Designing a minibinder against eIF3 subunit K

A phenylalanine on one helix of eukaryotic translation initiation factor 3 subunit K (eIF3k) offers its aromatic ring to both a helix and a strand of an 86-residue minibinder. Every structure and outcome here is a model's prediction, not an experimental finding.

Target sequence: MAEAMRATVASLLKGIDRYNPDNLTTLEQYVKMQVDENTYDLEANLAVLKLYQFNPGNYNESVAIYILLKGLTNLPHTDFNLCHCFLSAKNLSSEEVQKVFFLADLLEKCQFKTFWSYWQSLSDDLPHMVYDIVGFEDSIRKYICHVIGIGYDTISRKVFTELLGCIPEMQLNQWIAKYGWKLIDSDTIFIAVQEENIKTKNIKETITLENVAAIMTMASKGQLVPPVAPQ

Starting binder: SRILELIAQLRAFKAAQDRGEEVDIEEIFEVGLELRILAKEAYLASGEPARPVRFDFEVPAGSKDNPNGKSWSFQVQALVPLEVLN

This is the structural model for those sequences.
């Protein structure tokens, strides 16, 4: 359904019709299709947010939250920050929207254990619609694995489990296999041979996982960013 | 300031449209989007008292930007800190 709709929406987004509020219902339905089918179309989603800016009475917070959360599924790209630009100060004052921004901040600061704890607590506090997003958690795990692939030569099995949200061993093994990472022993995972290990001699002094997290964090809790042991 | 420049541009576009001149609607949207972004940043940074600055525009049927569609309208509104407007 979302794939068949993509061509219609792409045509609609050409020219001035992308600003015509008569198209808002169609674009909002397309957002919901993306949520239900685990597809992603940033251009269409930004068009909805722009329409809200020019038609504040048509603002639909539920759709805006879907768009924000879909932006997080494309991390490490800055789609979420771009969506932020098209929300008014009034939109941002919403408690529900602030919770989504707190999630985003944790992910951007690489505070993944805290992210999963907060995410689990949200089951009581956010509308059910945040859990309607097909493939959201696995998109976040994909991002976490991307960060691990950059920052680690090895990682303990226990730490990796915690970073992925304390998933069952079978699922953990699926993630290890997906990235071609290998168990050295029962407790240690070899991530990859990094060709940049030679190049990191000059970068090592300025870029570690701890330093990256600190640079991206305004108010780091500092509690459990796993240390990167550059060798 | 850039905010005041953008407001002046929108004011000029509105005056032109009120005189019956054809205006570049896509440019109005682009100026409006920039104004809203900058005004929001100023408001969040200052916390100062602010007021809305609002312009209502038309997109006429048969115009260059809307040759085949029905007439419609839109507004550009931004909440601008008073210290910027002074």
């Amino acid at each position: 359904m979302a794939e068949a709709m993509r061509a219609t929406v792409a045509s609609l987004l050409k020219g001035i019709d992308r600003y015509n509020p008569d198209n808002l219902t169609t674009l909002e339905q397309y957002v919901k299709m993306q949520v239900d089918e685990n597809t992603y179309d940033l251009e269409a989603n930004l068009a909805v947010l722009k329409l809200y800016q020019f038609n504040p009475g048509n603002y639909n917070e539920s759709v805006a939250i879907y768009i924000l959360l879909k932006g997080l599924t494309n991390l490490p790209h800055t789609d979420f920050n771009l969506c932020h630009c098209f929300l008014s100060a009034k939109n941002l004052s919403s408690e529900e929207v602030q919770k989504v921004f707190f999630l985003a901040d944790l992910l951007e600061k690489c505070q993944f254990k805290t992210f999963w704890s907060y995410w689990q607590s949200l089951s009581d506090d956010l509308p059910h619609m945040v859990y309607d997003i097909v493939g959201f958690e696995d998109s976040i795990r994909k991002y976490i694995c991307h960060v691990i692939g950059i920052g680690y030569d090895t990682i303990s099995r226990k730490v990796f489990t915690e970073l992925l949200g304390c998933i069952p061993e079978m699922q953990l093994n699926q993630w290890i296999a997906k990235y071609g990472w290998k168990l050295i022993d029962s407790d240690t995972i070899f991530i990859a041979v990094q060709e940049e290990n030679i190049k990191t001699k000059n970068i090592k002094e300025t870029i570690t996982l701890e330093n990256v997290a600190a640079i991206m964090t305004m108010a780091s809790k500092g509690q459990l960013v796993p240390p990167v042991a550059p060798q | 300031s850039r905010i005041l420049e953008l407001i002046a541009q929108l004011r000029a576009f509105k005056a032109a449209q009120d005189r019956g001149e054809e205006v570049d609607i896509e440019e109005i949207f682009e100026v409006g989007l920039e104004l809203r972004i900058l005004a929001k940043e100023a408001y969040l940074a200052s916390g100062e008292p602010a007021r809305p600055v609002r312009f209502d525009f038309e997109v006429p049927a048969g115009s260059k930007d809307n040759p085949n569609g029905k007439s419609w309208s839109f507004q550009v509104q931004a909440l601008v800190p008073l210290e910027v407007l002074n």

That ring is target F54. From the binder's second helix, F29 and L33 rest against it, while R36 reaches target Q53. From the binder's second strand, V76 also meets the ring, and W72 lies against target Y19, N20 and P21. All changes are in the binder, and each mutant is compared with the parent, the best design so far.

1. Q: Would I37→K + Q75→S strengthen the binder's predicted grip? A: No, it weakens the grip. Binder I37 rests on target F86, whereas lysine finds no lasting partner. Strand position 75 only grazes target F54 with either side chain. Losing a nonpolar contact is the likelier cause, though neither change is tested alone.

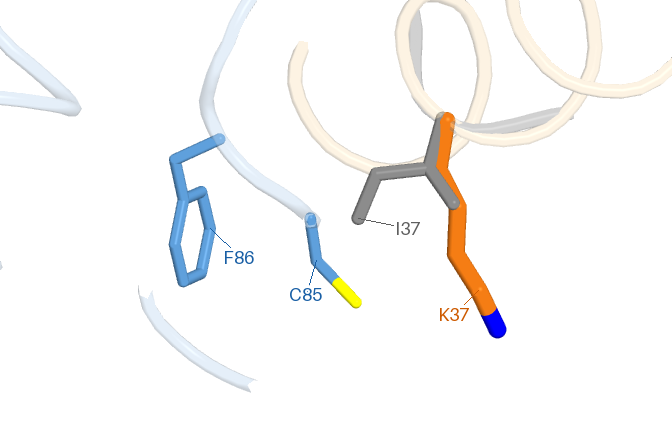
I37→K beside target C85 and F86, with the old side chain gray, the new one orange and target residues blue. Throughout, dashed lines are the polar contacts of just the one model drawn; only those that persist from model to model count as bonds in the text.

2. Q: Is W72→V expected to increase affinity for the target? A: No, a large decrease is expected. The binder's tryptophan spreads across target Y19, N20 and P21, and with valine the binder cannot be placed reliably. A small branched side chain probably cannot cover the surface that the broad indole does.

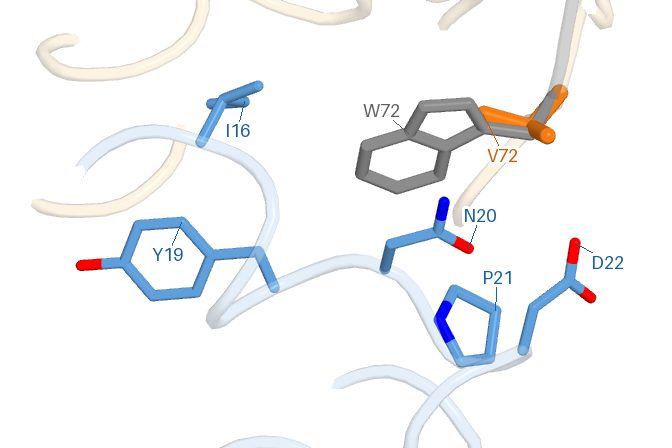
W72→V, laid onto the parent's pose, near target I16, Y19, N20, P21 and D22.

3. Q: Is the binder predicted to bind better with R36→Q? A: Yes, far better, and this mutant becomes the parent. Both side chains lean on target Q53 and hydrogen-bond to its backbone, so the contacts do not explain the gain. Perhaps a smaller, neutral residue makes the same bond without the cost of bringing a charge into the interface.

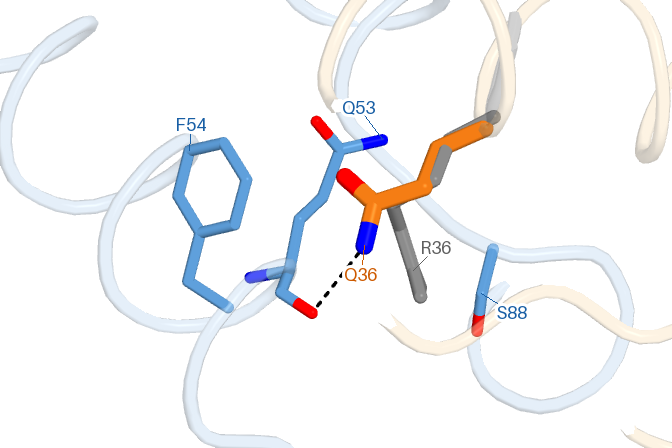
R36→Q beside target Q53, F54 and S88.

4. Q: Is computed binding diminished in the L33→F + Q36→R mutant? A: Yes, greatly. At binder position 33, phenylalanine keeps leucine's contacts with target K50, F54 and F86 and adds Y19 and Q53. Arginine retains the bond to target Q53 but undoes the previous improvement, which may account for much of the loss. The ring's own effect cannot be separated.

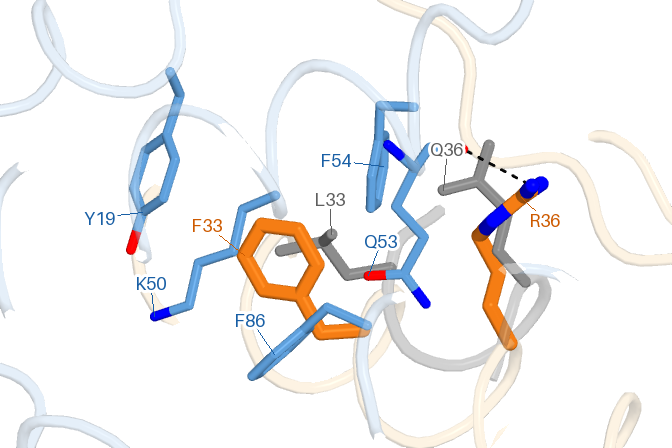
L33→F + Q36→R among target Y19, K50, Q53, F54 and F86.

5. Q: Compared with the parent, does L33→D + S73→W improve modelled binding? A: No, binding declines sharply. Aspartate forms a salt bridge with target K50 but gives up target F54 and F86. Binder I37 also loses target F86, and binder K40 stops resting on target S88 and A89. The new tryptophan merely brushes target P21. A charge pair seems poor compensation for nonpolar contact with two rings, although either change could contribute.

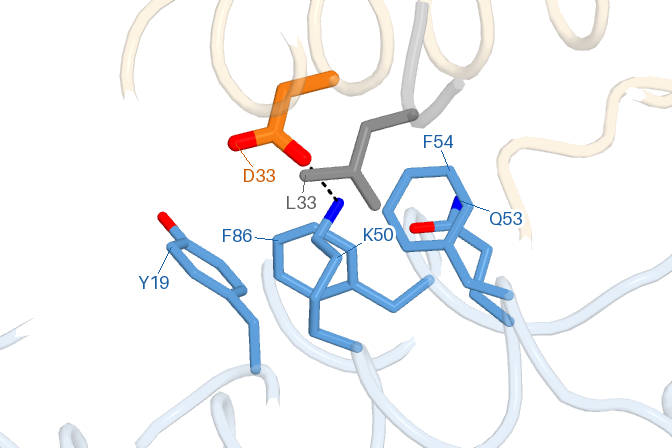
L33→D among target Y19, K50, Q53, F54 and F86.

6. Q: Would W72→L tighten the predicted grip? A: No, it loosens it considerably. In this parent, W72 covers target I16, Y19, N20 and P21, while the mutant yields no trustworthy bound arrangement. Leucine is larger than valine and also nonpolar, which suggests that this patch needs more than a greasy side chain.

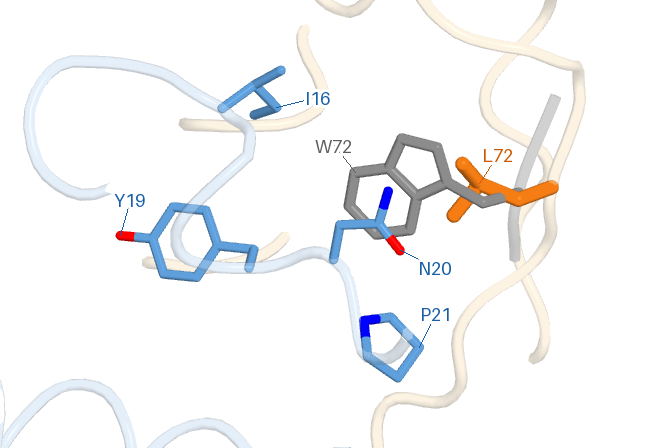
W72→L, laid onto the parent's pose, near target I16, Y19, N20 and P21.

7. Q: Is L33→Y + K40→T expected to raise affinity? A: No, a decrease is expected. Tyrosine adds contacts with target Y19 and Q53 and a hydrogen bond to the backbone of target K50. Threonine touches only target A89, whereas lysine bonds to the target backbone at H84, C85 and L87. Elsewhere, binder Q77 gains target P56, but binder Q36 loses its bond to target Q53. The bulky ring may displace its neighbours, but the two changes cannot be disentangled.

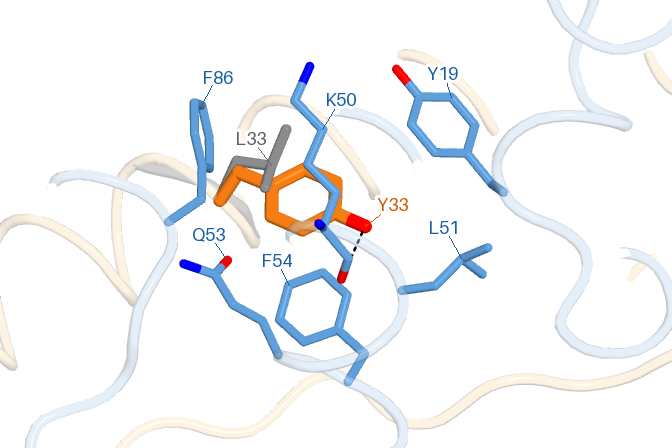
L33→Y, with the parent laid onto the new pose, near target Y19, K50, Q53, F54 and F86.

8. Q: Does the modelled binder bind better with K40→N? A: No, about the same, and the parent stays. Asparagine bonds to the target backbone at L87 and A89, replacing lysine's bonds at H84, C85 and L87. Binder Q75 and Q77 pick up target F54 and P56, while binder F29 and I37 release target I16 and C85. These gains and losses plausibly cancel.

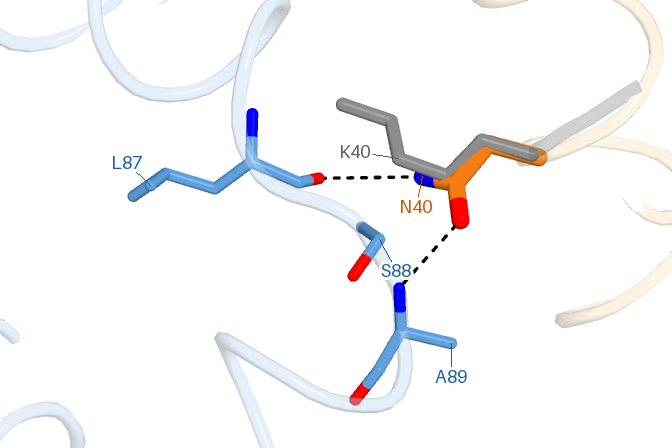
K40→N, with the parent laid onto the new pose, near target L87, S88 and A89.

9. Q: Is predicted binding diminished in the I25→F + E26→I mutant? A: No, it is enhanced, and both changes carry forward. The salt bridge from binder E26 to target R18 disappears, and both new side chains settle on target I16. Binder V59 and D65 now reach that residue too, and binder F74 meets target F54. Fuller burial of the target's isoleucine may explain the gain, with neither change credited alone.

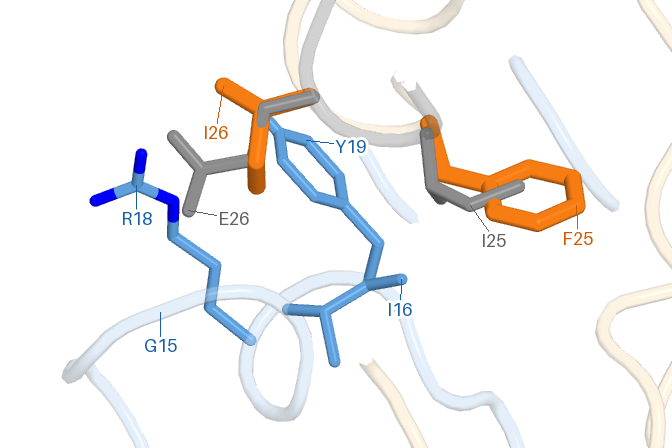
I25→F + E26→I beside target G15, I16, R18 and Y19.

10. Q: Compared with the parent, does I26→E + Q36→M improve computed binding? A: Yes, binding improves, making this the new parent. Glutamate restores the salt bridge to target R18 while still touching target I16. Methionine forgoes the backbone hydrogen bond and lies against target Q53 and F54, where a flexible nonpolar chain should suit the aromatic ring. Either change, or both, may be responsible.

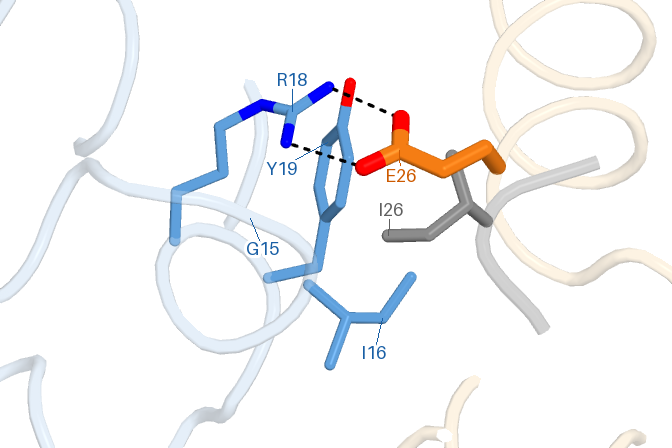
I26→E beside target G15, I16, R18 and Y19.

11. Q: Would E26→D + E30→D strengthen the modelled grip? A: No, it stays roughly where it was, and the parent is kept. The shorter acid at binder position 26 still pairs with target R18 but no longer reaches target I16. Binder position 30 has no persistent contact either way. The extra length of these glutamates appears to add little.

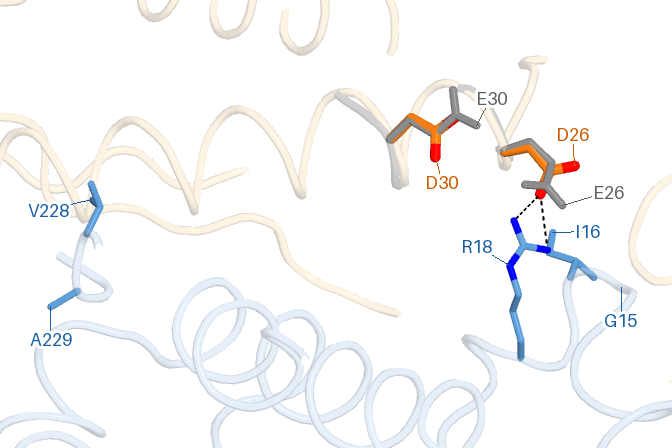
E26→D + E30→D near target G15, I16, R18, V228 and A229.

12. Q: Is M36→R + I37→V expected to increase affinity? A: No, a steep decrease is expected. Arginine regains the backbone bond to target Q53 but loses target F54. Valine only skims target C85, whereas isoleucine sits on both C85 and F86. Both changes reduce nonpolar contact, and mutant 3 gives independent reason to suspect the arginine.

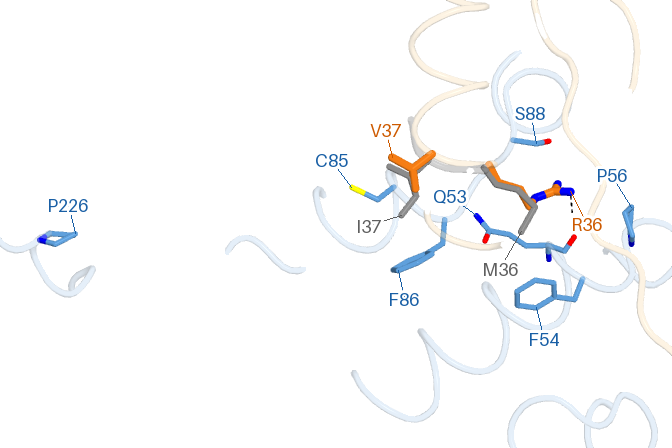
M36→R + I37→V near target Q53, F54, C85 and F86.

13. Q: Is the binder predicted to bind better with L33→V + Y43→V? A: No, worse. At binder position 33, valine keeps target K50, F54 and F86 but falls short of Y19. At position 43, it loses tyrosine's contact with target A89. Each smaller side chain leaves some surface uncovered, and either loss could matter.

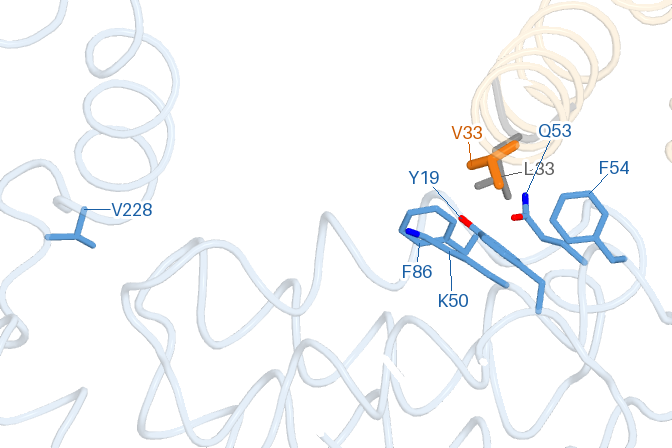
L33→V among target Y19, K50, Q53, F54 and F86.

14. Q: Is computed binding diminished in the K40→L mutant? A: No, it is about level, and the parent stays. Leucine's side chain cannot bond to the target backbone at H84, C85 and L87, but still touches target A89 and L92. The binder shifts, and its F25 and W72 leave target I16. Nonpolar contact may offset the lost bonds, and as in mutant 8, lysine looks replaceable.

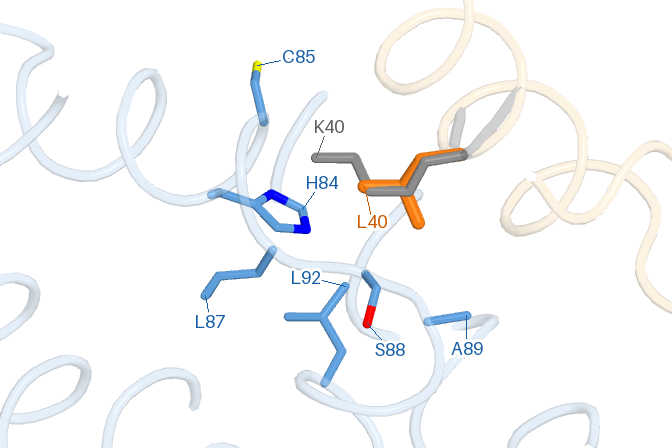
K40→L, with the parent laid onto the new pose, near target H84, C85, L87, S88, A89 and L92.

15. Q: Compared with the parent, does D65→I + W72→F improve predicted binding? A: No, binding declines severely, and no dependable complex emerges. In the parent, loop residue D65 hardly meets target I16, while W72 spans target I16, Y19, N20 and P21. Given mutants 2 and 6, losing the indole is the likelier cause, though the loop change may contribute.

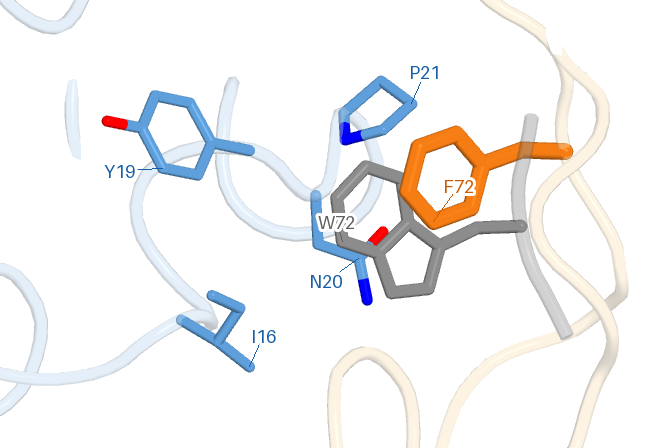
W72→F near target I16, Y19, N20 and P21.

The best design is mutant 10, which differs from the start by I25→F + R36→M. It is predicted to bind far better than the starting binder, with a confidently modelled interface.

Final binder: SRILELIAQLRAFKAAQDRGEEVDFEEIFEVGLELMILAKEAYLASGEPARPVRFDFEVPAGSKDNPNGKSWSFQVQALVPLEVLN

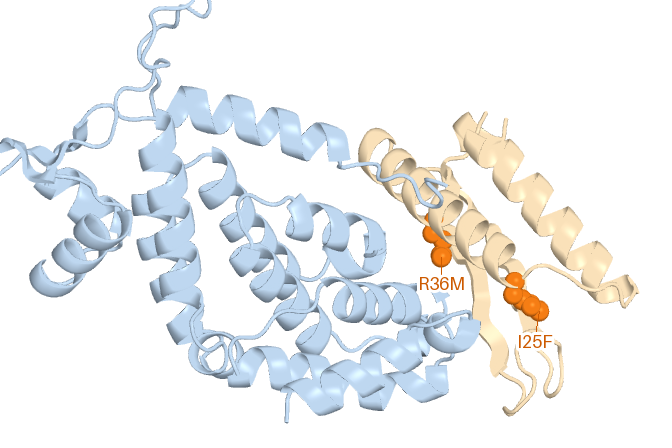
The final complex, with the target pale blue, the binder pale orange and the side chains that differ from the start as orange spheres.

The predictions favor a binder that covers the target's nonpolar I16, Y19, F54 and F86. The clearest preference is tryptophan at binder position 72, over target I16 and Y19 to P21. Along the binder's helix, they favor F25 and F29 on target I16, a medium-sized leucine at 33 among the target's rings, and isoleucine at 37 on target C85 and F86. Position 36 does best uncharged, as methionine or glutamine. The binder's strand also encloses target F54 with F74, V76 and a backbone hydrogen bond from Q75.

Polar contacts look more flexible. Either acid at binder position 26 can pair with target R18, and position 40 accepts lysine, asparagine or leucine. The predictions argue most directly against arginine at 36 and smaller side chains at 72. On the weaker evidence of paired changes, they also discourage charged, aromatic or smaller residues at 33, and lysine or valine at 37.